# Nanobody mutations against a Tsi6 domain-containing protein

The target is a Tsi6 domain-containing protein from Pseudomonas.

Target sequence: MKNKELQNFKTYHLNLGSEEKFAAKVKILYDRLIDNLMLLPEKETQLVILENFKQCILNINNFEDEIETVERESVLEHIYAIGEIVGLDPTSEYAEEWRGDW

Starting nanobody binder, numbered sequentially: EVQLVESGGGLVQPGGSLTLSCAASGFILSFYSNAWYRQAPGKKRELVAGITIVGRTFYADSVKGRFTISRDNAKNSVYLQMNSLRAEDTAVYYCAALLYISRRYPGRPRYWGQGTLVTVSS

Folding the sequences together gives this model.
């Protein structure tokens, strides 16, 4: 779904030359999330879409010891930006349900 | 070189209208969420209006119904139409590009413009 928009996001926002080890780890998870969303039909249900985001956030939880204020804001910005592209409502704060102590 | 350049500020009477423009160069503006912020003398910079990557808009309560944000992808520009201007709208207005913005999260802009002054006075 939204393949052109998701590919543009990948190219312009995930293709950073970061030396940060945390940034490299989460980039893999954002890429995987985007690739999985691009396989979904254009009229996929919100529940199926949200399950993909849930899995991404649960994987990010494995790095919670590396997440301070800057990292947390970056992750939430990326997650909610991708979600907006695929029709999720960020005002529901759906990521809060699944994220750990970060 | 990445640049955001605001224009359209000036002196206007209460009840008047202005259109602010923000032209982007060195990047594609529509691949970001875009926002207008303002800073009045002695006050902190505040979010005025935002438009997301998908074109959803939202506004500060103080300007809702009077201001309209829009984007023209062909001109790589974002606009703020300001109607029914009041003295309290006097501020330097800044255009910004950022990854994500919402009503609850006013955002952390990646790029800022230099600002354009709007003065609402008789």
């Amino acid at each position: 779904m939204k393949n052109k928009e998701l590919q543009n996001f990948k190219t312009y926002h995930l293709n950073l030359g970061s030396e940060e080890k945390f940034a490299a780890k989460v980039k893999i998870l954002y890429d995987r999330l985007i690739d999985n969303l691009m396989l979904l039909p254009e009229k996929e249900t919100q529940l199926v879409i949200l399950e993909n985001f849930k899995q991404c956030i649960l994987n990010i939880n494995n790095f919670e010891d590396e997440i301070e204020t800057v990292e947390r804001e970056s992750v939430l910005e990326h997650i909610y930006a991708i979600g907006e592209i695929v029709g999720l409502d960020p005002t529901s704060e759906y990521a809060e349900e699944w994220r750990g102590d970060w | 070189e990445v640049q955001l350049v605001e224009s359209g500020g000036g002196l206007v009477q209460p009840g008047g209208s202005l259109t602010l423009s923000c032209a982007a160069s060195g990047f594609i503006l529509s691949f970001y969420s875009n926002a207008w912020y303002r800073q009045a003398p002695g006050k902190k910079r505040e979010l005025v209006a935002g438009i997301t990557i998908v074109g959803r808009t939202f506004y500060a309560d103080s300007v809702k119904g009077r201001f309209t944000i829009s984007r023209d992808n062909a001109k790589n520009s974002v606009y703020l139409q300001m109607n029914s201007l009041r003295a309290e709208d006097t501020a330097v207005y800044y255009c910004a590009a950022l990854l994500y913005i919402s009503r609850r999260y006013p955002g952390r802009p990646r790029y800022w413009g230099q600002g354009t002054l709007v003065t609402v006075s008789s």

All structures and outcomes here are computed predictions, and none has been confirmed by experiment.

## Candidate 1

Problem: Identify the predicted impact on binding strength of the binder mutations Y to P at position 32 and Y to F at position 100.

Solution: Predicted binding is about the same. Neither the starting binder nor this CDR1 and CDR3 variant can be placed reliably on the target, so there are no contacts to compare. The starting binder remains the parent sequence.

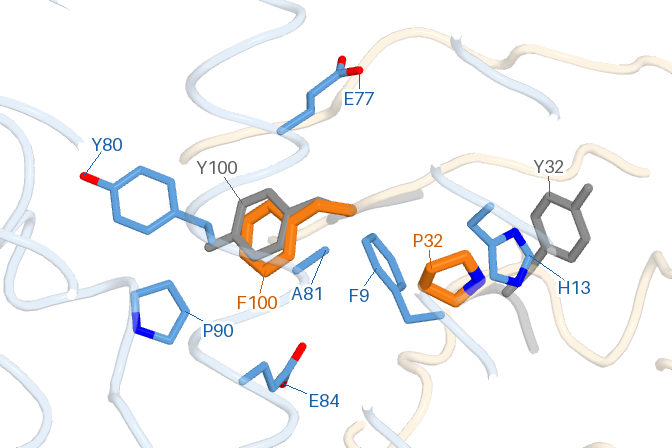
Binder Y32 to P and Y100 to F (old side chains gray, new orange), with target residues including H13, Y80 and E84 in blue. Throughout, dashed lines are the polar contacts of just the one model drawn; the text follows the consensus of the predictions, so the two can differ.

## Candidate 2

Problem: Should I expect F to H at position 31 and Y to Q at position 32 to leave binding intact, or change it?

Solution: Expect a change for the worse. Both CDR1 side chains become more polar, but without a dependable pose the cause is unclear. The parent sequence stays.

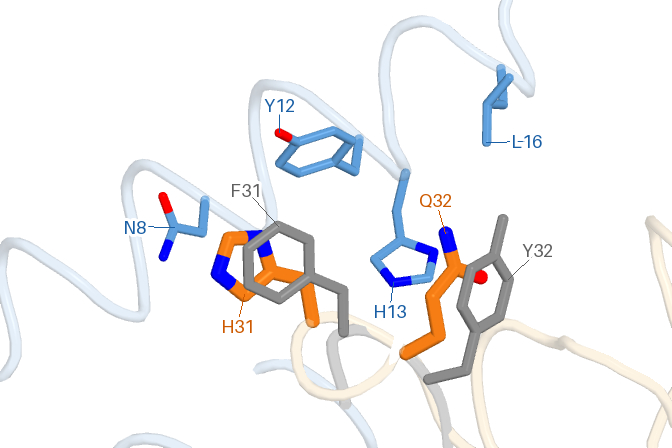
Binder F31 to H and Y32 to Q, with target N8, Y12 and H13.

## Candidate 3

Problem: Judge V to H at position 54 with L to N at position 99: does predicted binding drop?

Solution: Yes, it drops. Hydrophobic residues in CDR2 and CDR3 turn polar, though the placement is too uncertain for contacts to explain the result. Neither mutation is kept.

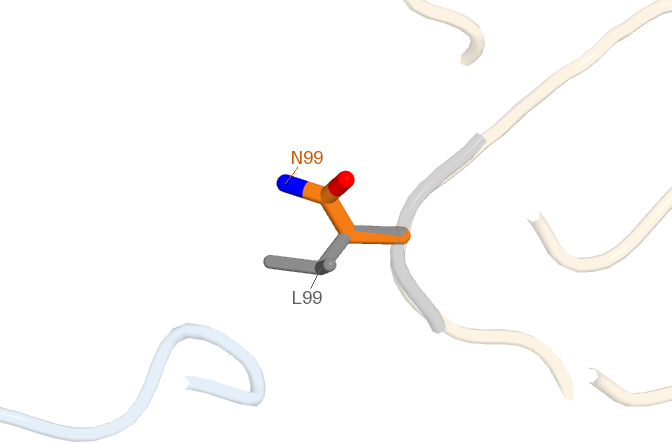
Binder L99 to N, with the old binder overlaid on the new pose.

## Candidate 4

Problem: Identify the predicted effect on binding of Y to F at position 100 and R to Y at position 110.

Solution: Predicted binding strength increases, making this the parent sequence. A well-defined pose appears, with binder F100 in CDR3 resting against target E77, Y80, A81 and P90. Binder Y110 lies against target H13 and hydrogen-bonds to it. Both rings plausibly suit these helical surfaces, but neither mutation earns the credit alone.

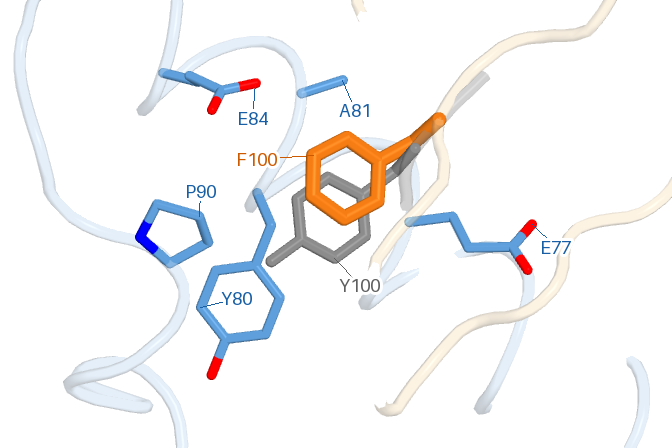
Binder Y100 to F, with target E77, Y80, A81 and P90.

## Candidate 5

Problem: Should I expect binding to change with I to S at position 53 and R to Y at position 56?

Solution: Yes, it is predicted to become far weaker, so the parent sequence stands. In its CDR2, I53 grazes target F9 and H13, and R56 forms a salt bridge with target E84. The variant has no reliable pose, perhaps because serine offers too little nonpolar surface or tyrosine fits poorly beside the glutamate.

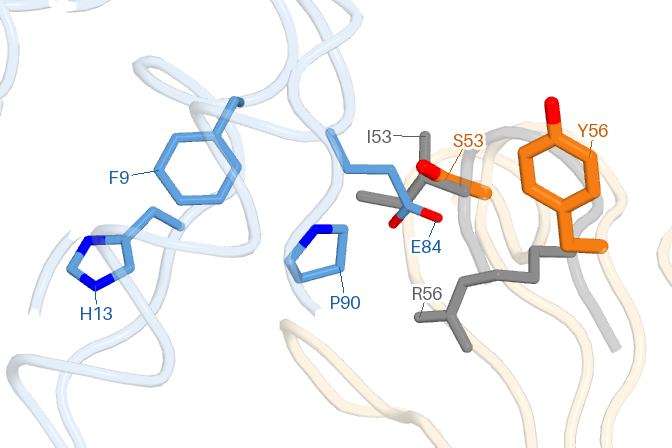
Binder I53 to S and R56 to Y, with target F9, H13 and E84.

## Candidate 6

Problem: Judge F to V at position 31 with L to P at position 99: does modelled binding drop?

Solution: No, it climbs, and both mutations carry forward. Binder V31 keeps phenylalanine's contacts with target N8 and Y12 and its backbone hydrogen bond to H13. Binder L99 reaches target F9, H13, E77, H78 and A81, whereas P99 meets only H78.

Elsewhere, binder Y32 gains a hydrogen bond to the target Y12 backbone, Y110 gains one to target H78, and I53 settles against target F9. This adjusted fit may outweigh binder R108's lost salt bridge with target E77.

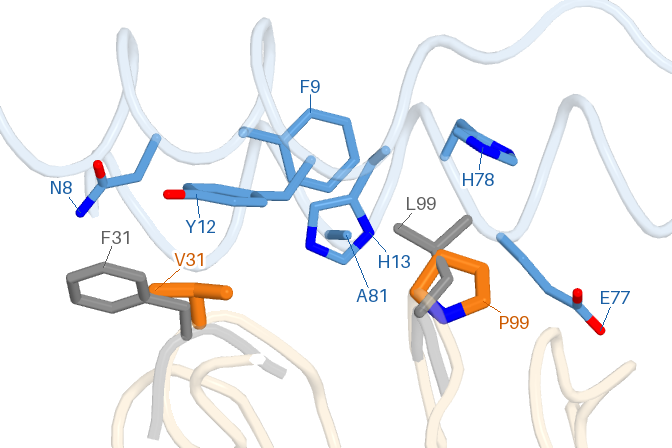
Binder F31 to V and L99 to P, with target Y12, H13 and H78.

## Candidate 7

Problem: Identify how I to P at position 28 and R to S at position 108 affect predicted binding.

Solution: Predicted binding strengthens, giving a new parent sequence. In CDR1, P28 sits against target Y12, which isoleucine only brushes. In CDR3, S108 trades arginine's contact with target V70 for a hydrogen bond to E77. Either the closer packing or the short polar link could be responsible.

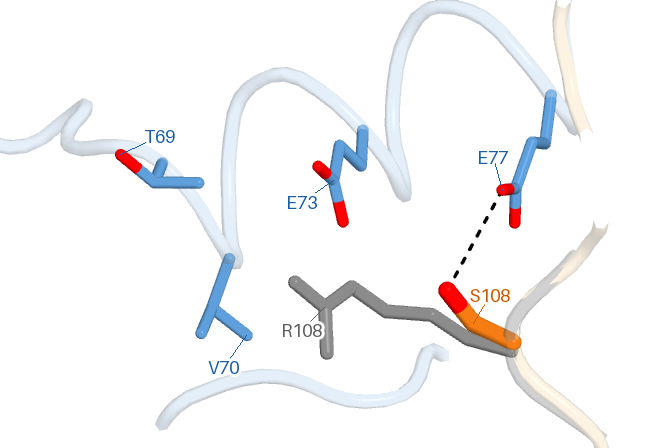
Binder R108 to S, with target V70, E73 and E77.

## Candidate 8

Problem: Should I expect Y to F at position 32 and S to Y at position 108 to preserve binding, or alter it?

Solution: Expect much weaker binding; the parent sequence stays. Binder F32 still touches target Y12 and H13 but lacks the hydroxyl to bond with Y12's backbone. Binder Y108 bonds to target E77 only through backbone. Binder V54 also loses target I85, and Y110 its hydrogen bond to target H13. Precisely placed hydroxyls appear to matter.

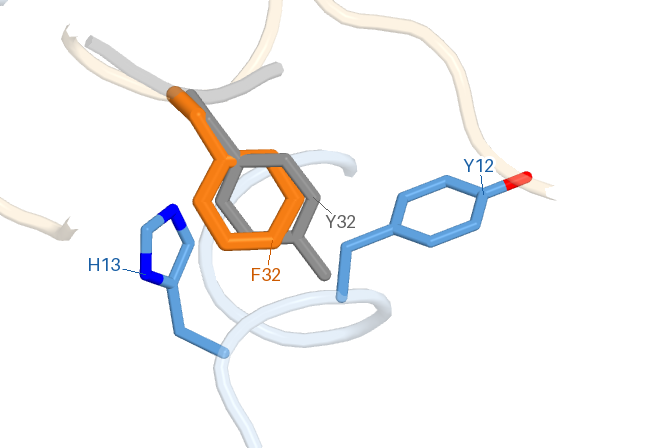
Binder Y32 to F, with target Y12 and H13.

## Candidate 9

Problem: Judge I to Y at position 53 with F to I at position 100: does predicted binding drop?

Solution: Yes, sharply, and both mutations are discarded. In the parent sequence, I53 meets target F9 and I85, while F100 covers the patch around target Y80. The variant's placement is uncertain; tyrosine may crowd the first site, or isoleucine underfill the second.

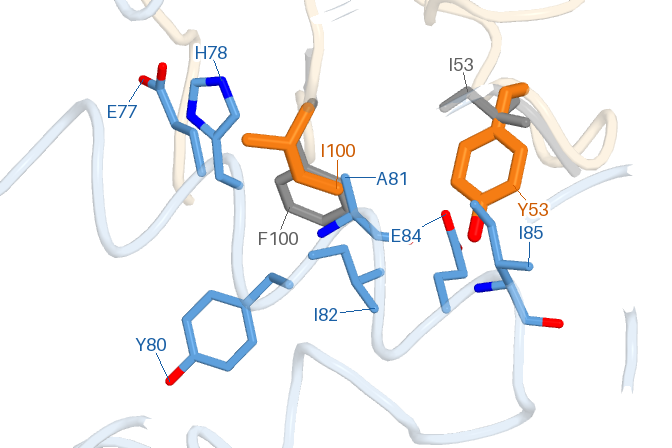
Binder I53 to Y and F100 to I, overlaid on the parent's pose with target Y80, A81 and I85.

## Candidate 10

Problem: Identify the predicted impact of V to F at position 54 and P to R at position 99.

Solution: Computed binding strength decreases greatly, and the parent sequence is retained. Its compact V54 fits against target E84 and I85, and its P99 against target H78. No dependable pose survives, suggesting that at least one larger replacement is hard to accommodate.

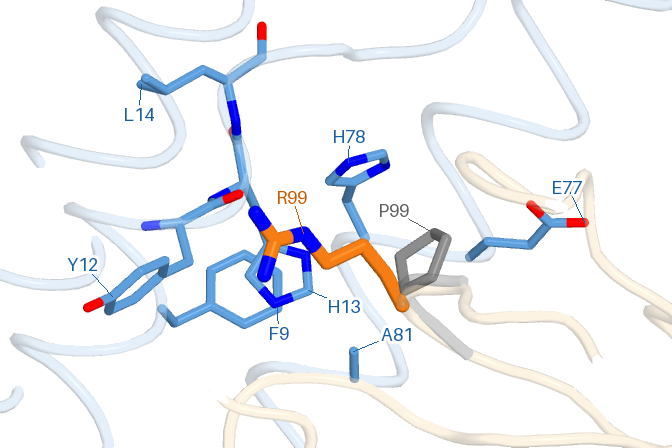
Binder P99 to R, overlaid on the parent's pose with target F9, H13 and H78.

## Candidate 11

Problem: Should I expect P to I at position 99 and Y to R at position 110 to leave binding intact, or change it?

Solution: The predicted change is for the worse, so neither is kept. Binder I99 adds contact with target F9 and H13 alongside H78. However, R110 merely skims target Y12 and H13, giving up tyrosine's hydrogen bonds to H13 and H78. Binder Y32 also loses target Y12, and I53 loses target F9. These losses seem to outweigh the added packing.

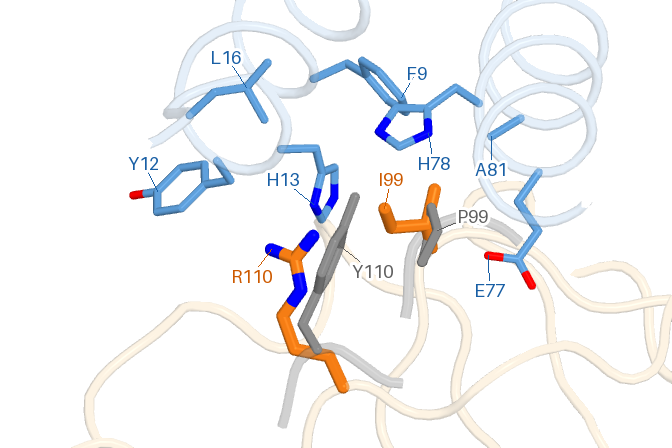
Binder P99 to I and Y110 to R, with target F9, H13 and H78.

## Candidate 12

Problem: Judge Y to M at position 32 with L to Y at position 98: does computed binding drop?

Solution: Yes, steeply, and the pose becomes unreliable. Methionine cannot reproduce binder Y32's hydrogen bond to the target Y12 backbone. Binder L98, in CDR3, hardly reaches target H13, so a ring there might instead disturb the loop. The parent sequence stands.

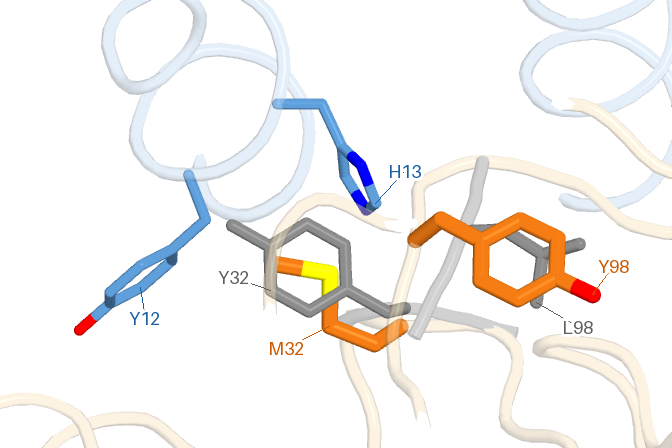
Binder Y32 to M and L98 to Y, with target Y12 and H13.

## Candidate 13

Problem: Identify what R to Y at position 104 and Y to N at position 110 do to predicted binding.

Solution: Predicted binding is far weaker, with no trustworthy pose, and neither mutation carries forward. Tyrosine lacks the charge for binder R104's salt bridge with target E93. Asparagine is probably too small to span target H13, N15 and H78 as binder Y110 does.

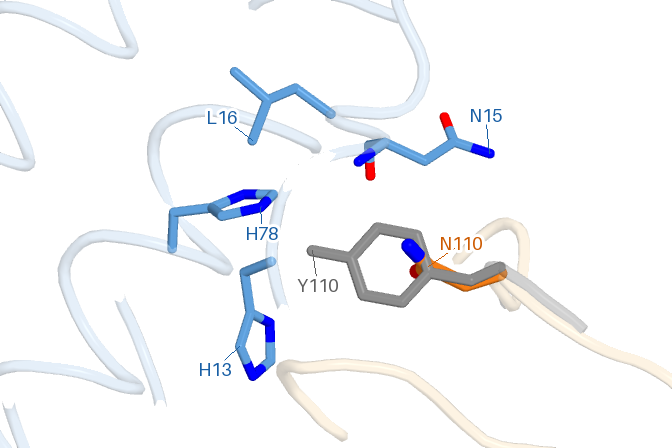
Binder Y110 to N, overlaid on the parent's pose with target H13, N15 and H78.

## Candidate 14

Problem: Should I expect binding to change with T to H at position 52 and Y to V at position 105?

Solution: Yes, expect a large decline; the parent sequence stays. Its T52 in CDR2 hydrogen-bonds to target E84, and its Y105 in CDR3 lies across target L76, E77 and Y80. The variant cannot be placed reliably, possibly because histidine is too bulky or valine too short.

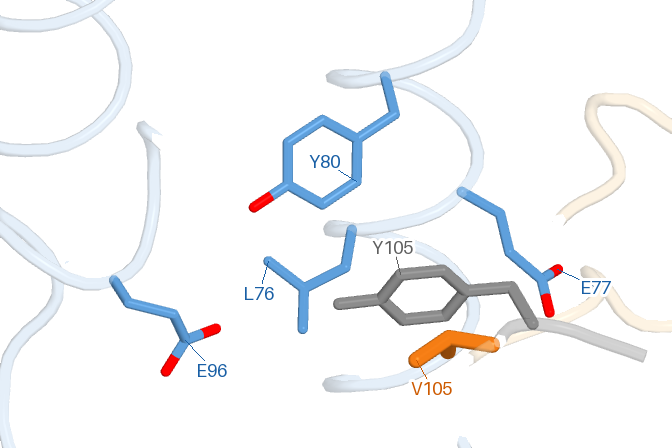
Binder Y105 to V, overlaid on the parent's pose with target L76, E77 and Y80.

## Candidate 15

Problem: Judge R to L at position 56 with S to R at position 108: does predicted binding drop?

Solution: Yes, by a wide margin, so both are set aside. Binder R108 gains salt bridges with target E73 and E77, but L56 forfeits those with target E84 and D89 and scarcely reaches E84. Binder I53 and V54 lose target I85, and Y110 loses its hydrogen bond to target H13. New charge pairs apparently cannot offset a poorer overall fit.

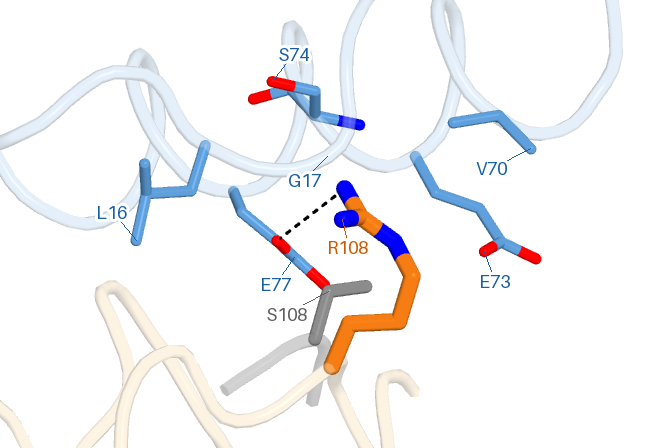
Binder S108 to R, with target E73 and E77.

## Candidate 16

Problem: Identify the predicted effect of V to F at position 31 and Y to R at position 110.

Solution: Modelled binding strength falls greatly, leaving the parent sequence unchanged. Its V31 contacts target N8 and Y12, and its Y110 bonds to target H13 and H78. Restoring both starting residues leaves no clear pose. Candidate 11 also points toward the loss of Y110, although neither candidate isolates it.

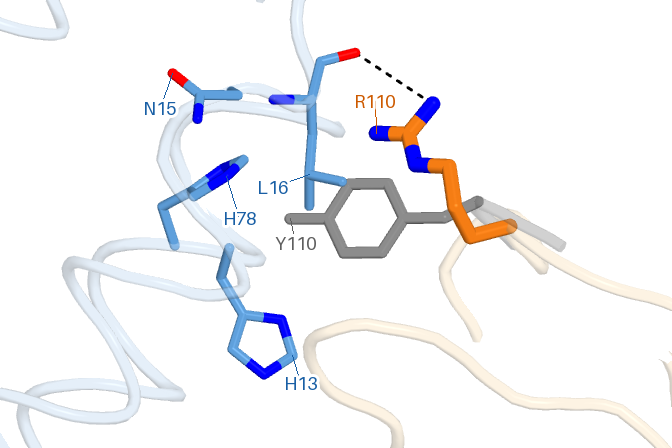
Binder Y110 to R, overlaid on the parent's pose with target H13 and H78.

## Candidate 17

Problem: Should I expect F to L at position 27 and Y to A at position 32 to preserve binding, or alter it?

Solution: Expect far weaker binding; neither mutation is kept. Binder L27 contacts target Y12 more closely, but A32 makes no lasting contact. Binder V54, P99 and S108 also lose interactions with target I85, H78 and E77, respectively. Binder Y32, lying against target Y12 and H13, may therefore help seat the whole interface.

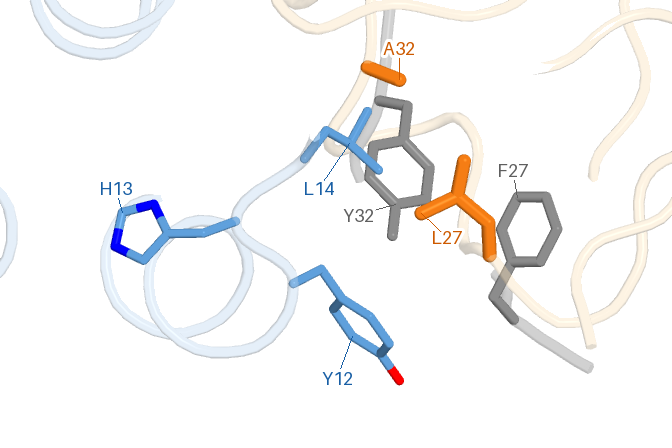
Binder F27 to L and Y32 to A, with target Y12 and H13.

## Candidate 18

Problem: Judge R to N at position 56 with R to G at position 103: does predicted binding drop?

Solution: No, it climbs, and both mutations are kept. Binder N56 replaces salt bridges to target E84 and D89 with a hydrogen bond to E84, suggesting that a neutral donor suffices. Position 103, in CDR3, has no stable target contact before or after. The contacts alone do not explain the gain.

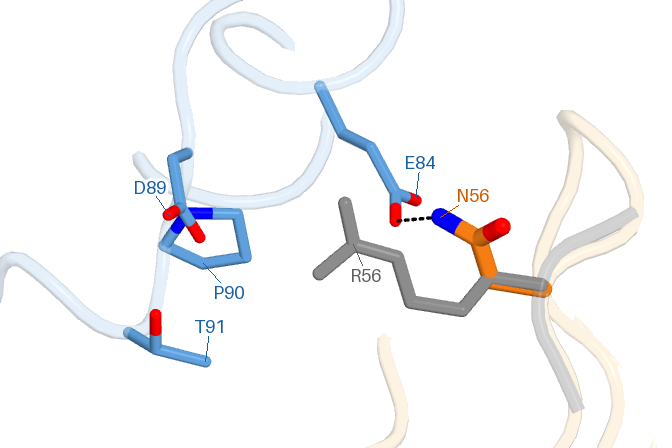
Binder R56 to N, with target E84 and D89.

## What this target wants

Candidate 18 is the best design, with a confidently modelled interface and far better predicted binding than the start.

Final sequence: EVQLVESGGGLVQPGGSLTLSCAASGFPLSVYSNAWYRQAPGKKRELVAGITIVGNTFYADSVKGRFTISRDNAKNSVYLQMNSLRAEDTAVYYCAALPFISGRYPGSPYYWGQGTLVTVSS

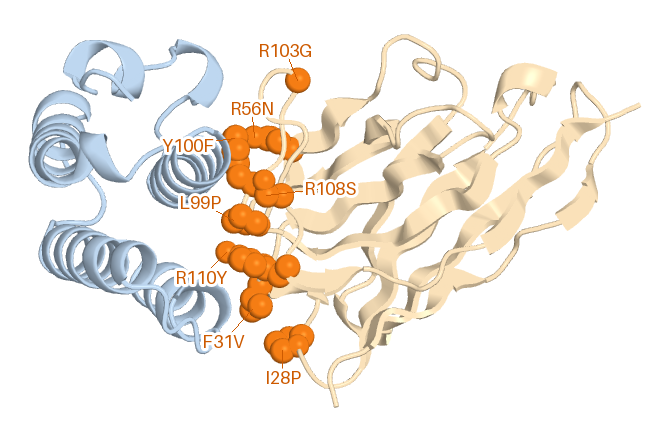
The final complex, with the target pale blue, the binder pale orange and side chains that differ from the start as orange spheres.

Because mutations come in pairs, individual preferences are inferences. Around target Y12, H13 and H78, the predictions favor tyrosines at binder positions 32 and 110, which both pack and hydrogen-bond, supported by compact P28, V31 and P99.

Along the target helix from L76 to I85, they favor aromatic binder residues F100 and Y105 and aliphatic I53 and V54. Short polar side chains suit that helix's glutamates: binder T52 and N56 for target E84, and binder S108 for target E77. Binder R104 supplies a positive charge for target E93.

The predictions argue against replacing the interface aromatics, enlarging binder positions 52 to 54, 99 or 108, and adding salt bridges at the expense of the surrounding fit.